Q: A lone cysteine sits in the binding site of UPF0270 protein PA3463. How does this minibinder meet it?

The target: MLIPHDLLEADTLNNLLEDFVTREGTDNGDETPLDVRVERARHALRRGEAVILFDPESQQCQLMLRSEVPAELLRD

The starting binder: SKPKEAISLATLLGQLIEAFKVQQRAAKRLKKQLKANAGSSKKLVKRLRREHKRANLQVDLTTTIQGEFIKAMIANAMQ

In silico complex, binder last:
């Protein structure tokens, strides 16, 4: 299920973006300041290059790149 | 899948409520595990803290989204 990012309060969205950019294997070893990495991810959401997905099976909300989301979920 | 994204708001809200309960239980369990493992290895403590932080984030996310869905359902009903 796709969640519009504008439904989230600013603090909650910022926490989600921080979690995304600090995950191991996503951005590990990058010396770029955290706030810069968060702003890049926020910009990706604004441009529609990233989406927030709720998955009932994992019972989690997560930020994903649009290119990695199965097309059937994007239409739904 | 034949069902489109037209899953009813009630169904979506029910799935979000269930996710909230699961994540809230996970956060409580991880907090207890952190307390019980305070003197354990740095690797274990760091993993438990990271998992606890993520569970709390999920609680916040599902709570926020539930509130917005309820507001949307009320707005539609008052039309």
């Amino acid at each position: 299920m796709l969640i519009p990012h504008d439904l989230l309060e600013a603090d909650t969205l910022n926490n989600l973006l921080e979690d995304f950019v600090t995950r191991e294997g996503t951005d590990n070893g990058d010396e770029t300041p955290l706030d810069v990495r968060v702003e890049r991810a926020r910009h990706a959401l604004r441009r529609g290059e990233a989406v927030i997905l709720f998955d009932p099976e994992s019972q989690q909300c997560q930020l994903m790149l649009r290119s990695e989301v199965p097309a059937e979920l994007l239409r739904d | 899948s034949k069902p489109k994204e037209a899953i009813s708001l009630a169904t979506l809200l029910g799935q979000l409520i269930e996710a909230f309960k699961v994540q809230q239980r996970a956060a409580k369990r991880l907090k207890k595990q952190l307390k019980a493992n305070a003197g354990s290895s740095k690797k274990l403590v760091k993993r438990l803290r990271r998992e606890h932080k993520r569970a709390n984030l999920q609680v916040d996310l599902t709570t926020t989204i539930q509130g917005e869905f309820i507001k949307a359902m009320i707005a539609n009903a008052m039309q």

A: The binder's second helix lies against that cysteine, target Cys61, and nearby leucines, while its first helix covers target Phe54 and Gln59. Every structure and binding outcome here comes from computation, not experiment.

Q: Binder Gln58 rests against target Gln60 and Cys61, hydrogen bonding to the cysteine's backbone. After mutating Gln58 to Asp, does predicted binding go down?

A: Yes, predicted binding goes down, and no reliable pose emerges. Aspartate is shorter and lacks the amide donor, so it probably cannot keep that bond.

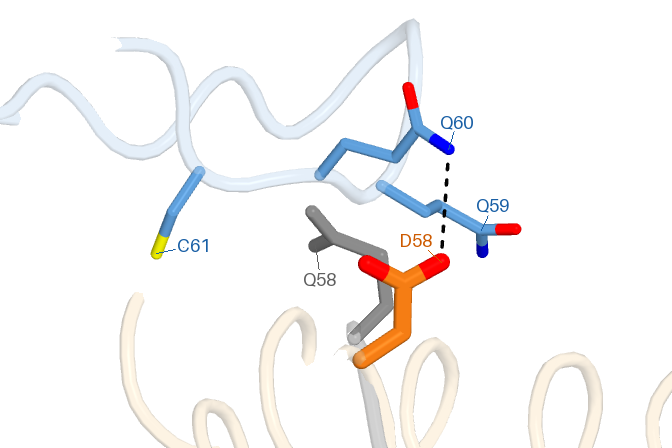
Gln58 to Asp near target Gln59, Gln60 and Cys61, with the old side chain gray, the new one orange and target residues blue. In every panel, a dashed line is a polar contact in that particular model; the text follows the consensus of the predictions, so the two can differ.

Q: Binder Leu16 touches target Phe54; Leu57 touches target Asn15, Leu16 and Asp19; Leu61 touches target Leu8, Thr12, Leu16 and Cys61. With binder Leu16 to Lys, Leu57 to Pro and Leu61 to His, would modelled binding suffer?

A: Yes, predicted binding suffers badly, leaving no dependable pose. Polar groups on greasy surfaces and a helix-breaking proline could all contribute.

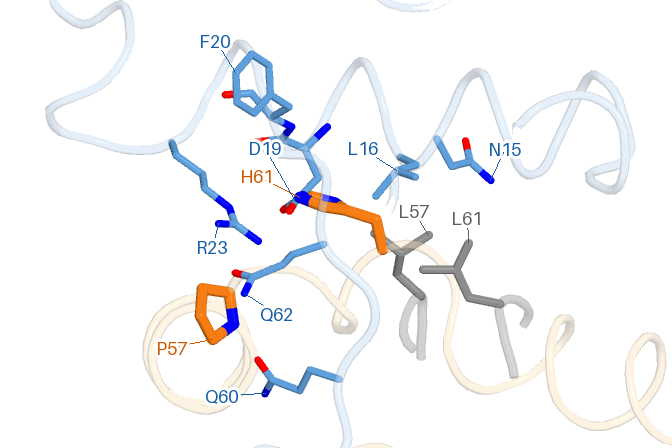
Leu61 to His and Leu57 to Pro, overlaid on the earlier pose, near target Asn15, Leu16 and Asp19.

Q: Is Leu61 to Tyr alone, in that pocket beside target Cys61, predicted to bind less well?

A: Yes, much weaker binding is expected. The mutant cannot be placed with confidence; tyrosine is probably too bulky and polar there.

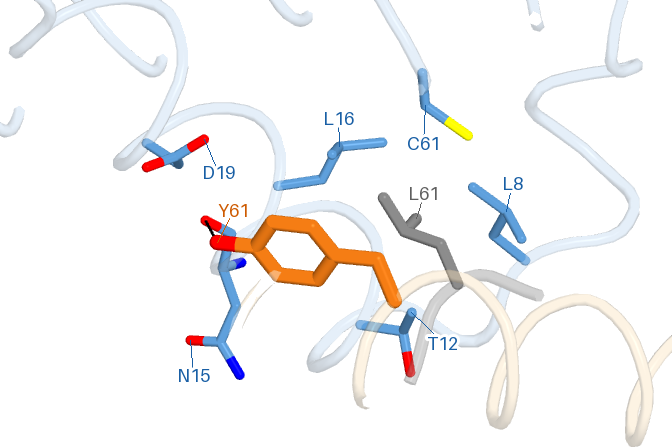
Leu61 to Tyr among target Leu8, Thr12, Leu16 and Cys61.

Q: Binder Glu18 grazes target Gln59, and Arg54 forms a salt bridge with target Asp19, which binder Leu57 also touches. Is combining Glu18 to Val, Arg54 to Met and Leu57 to Lys harmful or helpful?

A: Very harmful in the prediction, with no trustworthy pose. Losing the salt bridge and leucine's packing may both matter, but their effects cannot be separated.

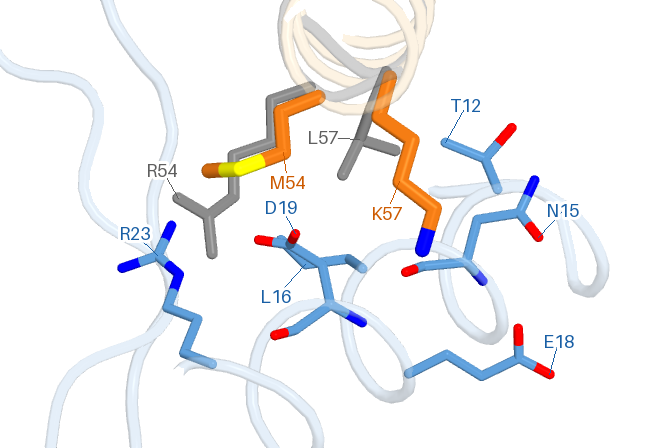
Leu57 to Lys and Arg54 to Met, overlaid on the earlier pose, near target Leu16, Asp19 and Arg23.

Q: On the first helix, Gln23 hydrogen bonds to the backbone of target Gln59. Does Gln23 to Gly weaken the computed interaction?

A: Yes, the modelled interaction weakens, and the pose is uncertain. Glycine has no side chain to make the bond and may also loosen the helix.

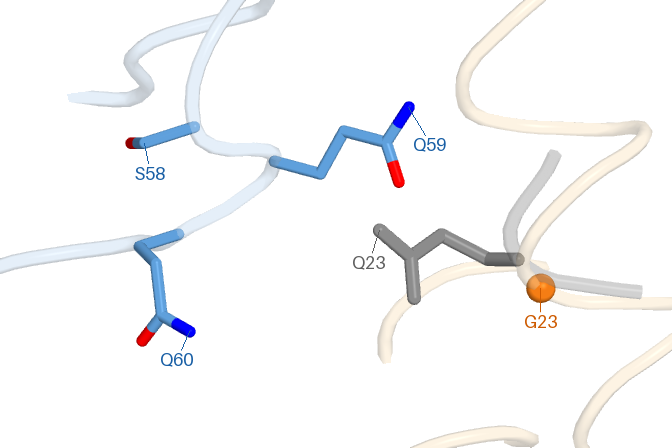
Gln23 to Gly beside target Ser58, Gln59 and Gln60.

Q: Leu57 lies along the target helix bearing Asn15, Leu16 and Asp19. Is binding predicted to drop with just Leu57 to Val?

A: Yes, computed binding drops, without a clear pose. Valine probably reaches less far, and it suits helices less well. The starting sequence remains the working design.

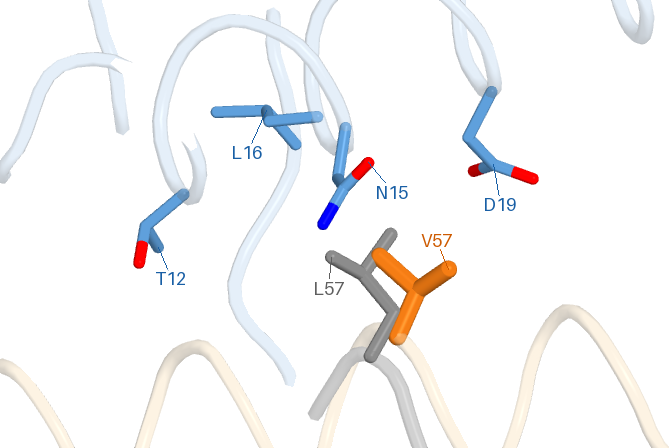
Leu57 to Val facing target Thr12, Asn15, Leu16 and Asp19.

Q: Back at the bond to target Gln59, would computed binding suffer with Gln23 to His?

A: No, predicted binding improves, and His23 joins the working design. Histidine keeps the backbone bond, while binder Gln15 loses contact with target Phe54. These contacts do not explain the gain.

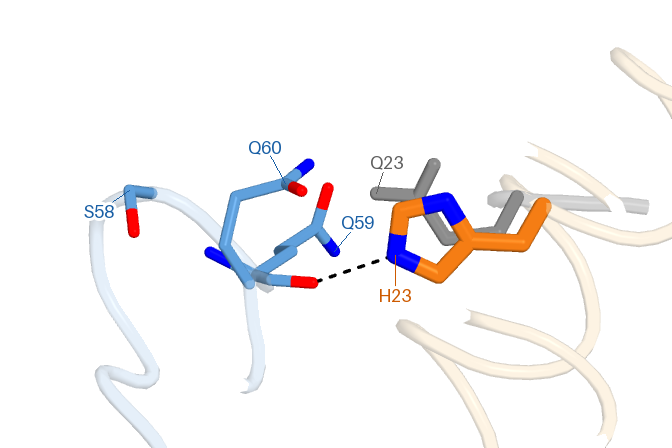
Gln23 to His beside target Ser58, Gln59 and Gln60.

Q: Binder Leu16 now touches target Met1 and Phe54, while Leu57 and Leu61 still meet target Leu16. Is weaker binding expected from binder Leu16 to Val, Leu57 to Phe and Leu61 to Asp?

A: Yes, far weaker binding is predicted, and no convincing pose appears. Burying aspartate's charge is a plausible cause, though the other mutations may share the blame.

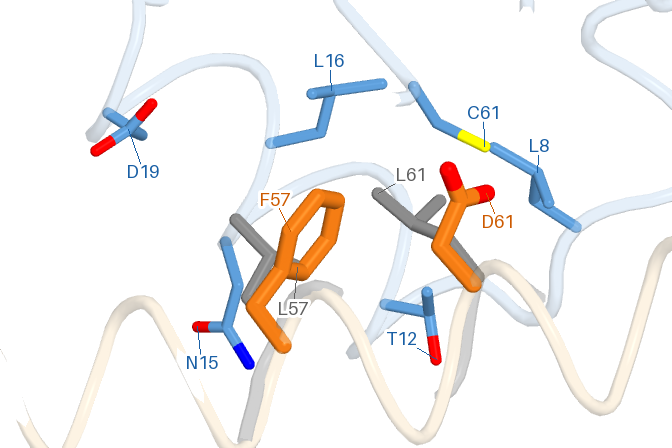
Leu61 to Asp and Leu57 to Phe, overlaid on the earlier pose, near target Leu8, Leu16 and Cys61.

Q: Glu68, on the second helix, leans on target Leu7. Does Glu68 to Ile harm or help?

A: Neither; the prediction is roughly neutral, so Glu68 stays. Isoleucine touches the same leucine, perhaps doing what glutamate's carbon stem already does.

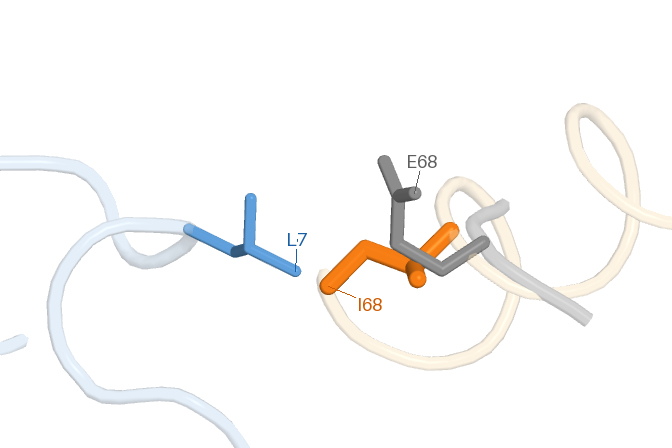
Glu68 to Ile beside target Leu7.

Q: Ala27, on the first helix, has no lasting target contact. Does Ala27 to Val weaken the modelled interaction?

A: No, the computed interaction is essentially unaffected, and Ala27 stays. Valine also sits clear of the target, which probably explains it. Elsewhere, binder Gln15 regains target Phe54 and binder Leu16 loses target Met1.

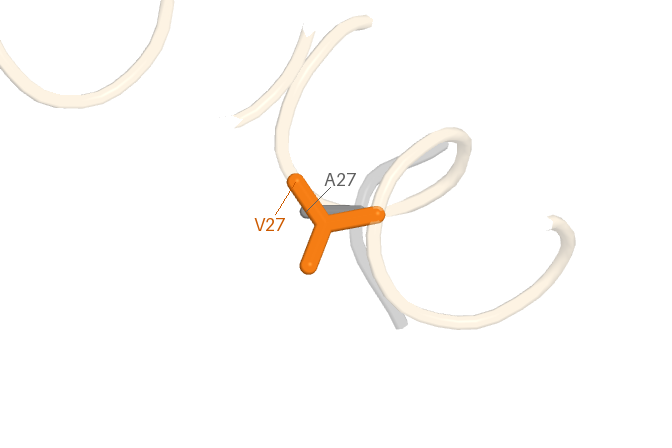
Ala27 to Val, with no target residue near enough to draw.

Q: Thr64, on the second helix, touches target Leu8. Does computed binding go down after Thr64 to Gln?

A: No, predicted binding goes up, and Gln64 is carried forward. It lies against target Glu9 and Thr12, hydrogen bonding to the former's backbone and to the latter. Its longer reach probably helps, even though binder Leu16 loses target Met1.

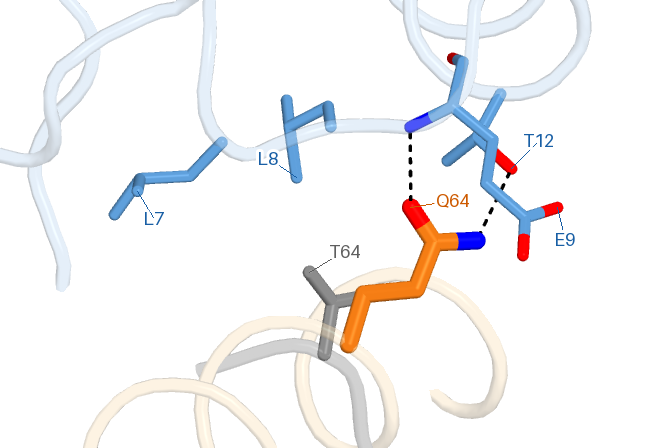
Thr64 to Gln near target Leu7, Leu8, Glu9 and Thr12.

Q: Arg54 and Leu57 meet target Asp19, and Leu61 fills the pocket by target Cys61. Would predicted binding suffer with Arg54 to Lys, Leu57 to Ala and Leu61 to Met?

A: Yes, severely in the model. The pose shifts: Lys54 lacks the salt bridge, Ala57 meets target Arg23, and Met61 lies against target Leu16, Asp19, Phe20 and Glu24. Binder Gln64 loses its hydrogen bonds. Together, the original side chains seem to hold the helix in register.

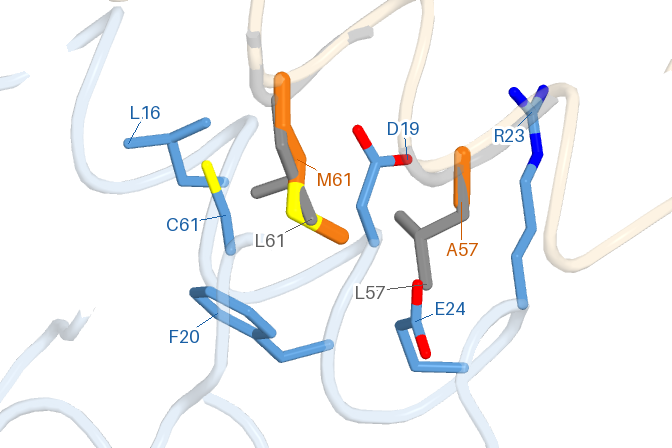
Leu61 to Met and Leu57 to Ala, with the old binder overlaid on the new pose, near target Leu16, Phe20 and Arg23.

Q: Leu12 touches target Met1, Gln64 bonds to target Glu9 and Thr12, and Glu68 touches target Leu7. Is a mutant with Leu12 to Gln, Gln64 to Leu and Glu68 to Ile predicted to bind less well?

A: No, comparable binding is expected, and the working design stands. Gln12 and Ile68 keep those partners, while Leu64 contacts target Leu8, Glu9 and Thr12. Packing may offset the lost hydrogen bonds, but this mutant cannot isolate that.

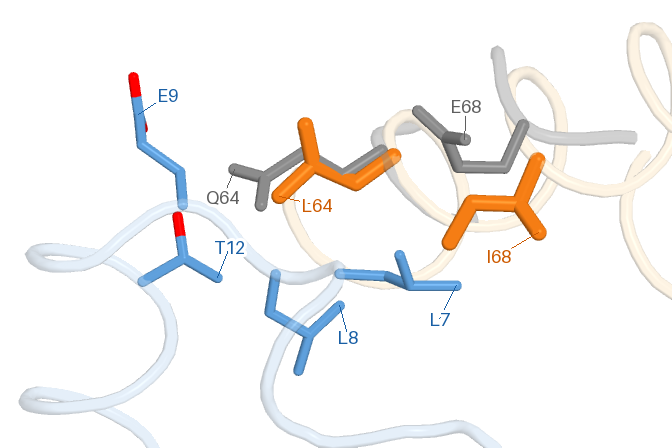
Gln64 to Leu and Glu68 to Ile near target Leu7, Leu8, Glu9 and Thr12.

Q: Given those bonds to target Glu9 and Thr12, is Gln64 to Arg harmful or helpful?

A: Harmful, by prediction, so Gln64 stays. Arginine gains a salt bridge with target Glu9 but loses the backbone bond and leaves target Thr12, which bonds to binder Asp60 instead. Fitting against both residues apparently matters more than pairing charges.

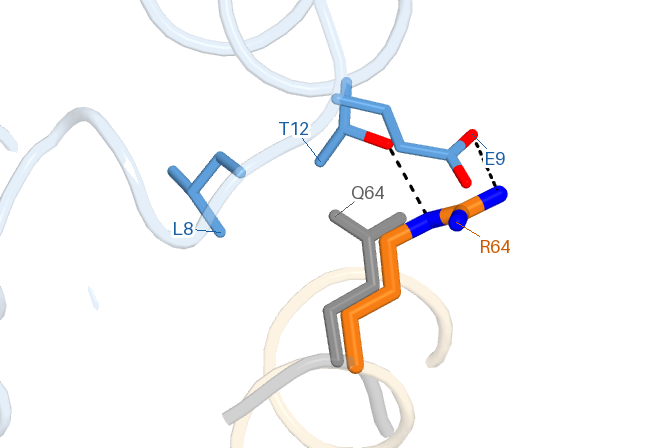
Gln64 to Arg near target Leu8, Glu9 and Thr12.

Q: Binder Ser8 makes no stable contact, Glu18 skims target Gln59, and Glu68 meets target Leu7. Do Ser8 to Arg, Glu18 to Ala and Glu68 to Ile weaken the predicted interaction?

A: No, the modelled interaction tightens, and all three enter the working design. Arg8 brushes target Asp76, Ala18 and Ile68 keep the old contacts, and binder Ile65 gains target Cys61. A more positive binder may suit this acidic target, but no single mutation earns the credit; Ile68 alone is neutral in the earlier mutant.

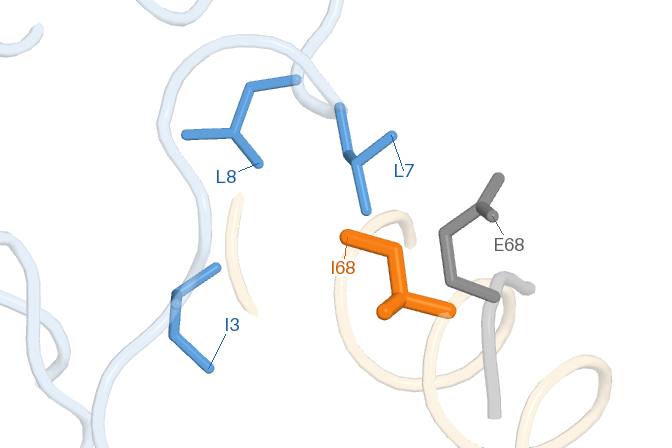
Glu68 to Ile near target Ile3, Leu7 and Leu8.

Q: Asn56, on the second helix, has no regular target partner. Does modelled binding fall with Asn56 to Val?

A: No, predicted binding stays level, probably because valine finds no partner either. Asn56 remains.

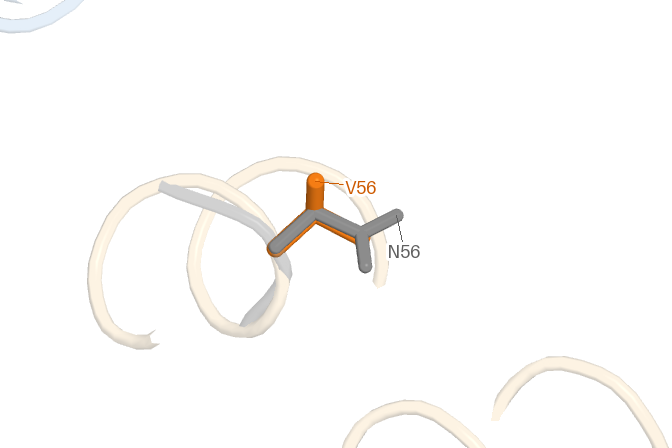
Asn56 to Val, with no target residue within drawing range.

Q: Binder Asp60 only just reaches target Thr12. Would computed binding suffer with Asp60 to Asn?

A: No, it is predicted to hold steady, and Asp60 stays. Asparagine's contact is equally marginal, suggesting this charge matters little.

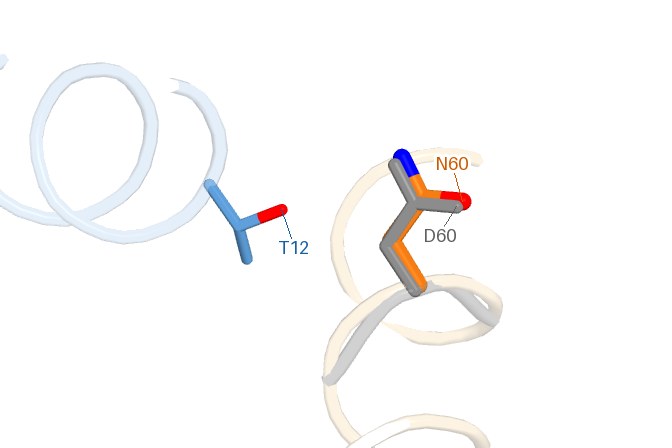
Asp60 to Asn beside target Thr12.

Q: Phe69, on the second helix, rests on target Met1. Is weaker binding expected from Phe69 to Val?

A: No, better binding is predicted, and Val69 is kept. It still touches target Met1, and binder Leu12 gains target Phe54. The smaller side chain may let the helices settle more snugly.

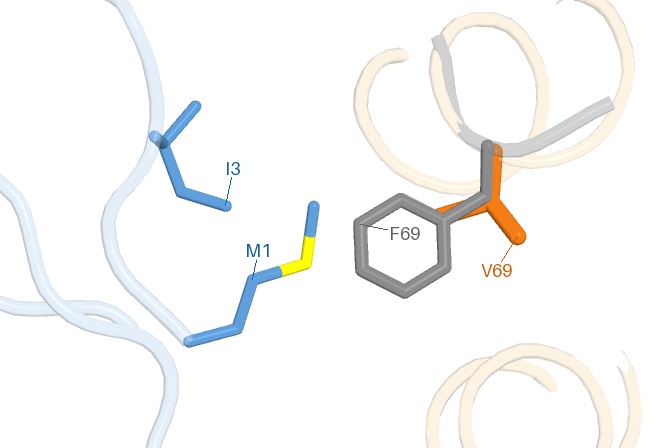
Phe69 to Val near target Met1 and Ile3.

Q: Which design comes out best overall?

A: The one carrying Arg8, Ala18, His23, Gln64, Ile68 and Val69, predicted to bind far better than the start, with a confidently modelled interface.

Its sequence: SKPKEAIRLATLLGQLIAAFKVHQRAAKRLKKQLKANAGSSKKLVKRLRREHKRANLQVDLTTQIQGIVIKAMIANAMQ

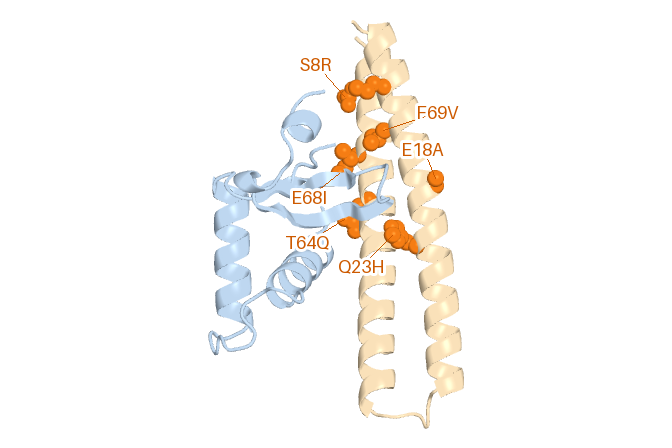
The final complex, with the target pale blue, the binder pale orange and side chains that differ from the start as orange spheres.

Q: What does this target want from a binder?

A: The predictions favor a hydrophobic center on the second helix: Leu57 along the target helix and Leu61 in the pocket by target Cys61. Ile65, Ile68 and Val69 cover the target's greasy amino-terminal stretch, with valine preferred over phenylalanine at 69. On the first helix, binder Leu12, Leu16 and Ala19 cover target Phe54.

Around that center, they favor hydrogen bonds to the target's backbone, from His23 to target Gln59, Gln58 to target Cys61 and Gln64 to target Glu9. Arg54 pairs with target Asp19, though it is never mutated alone.

They disfavor glycine at binder position 23, valine at 57, aspartate at 58, tyrosine at 61 and arginine at 64. Above all, they favor keeping Leu57 and Leu61, since every mutant that replaces either is predicted to bind worse.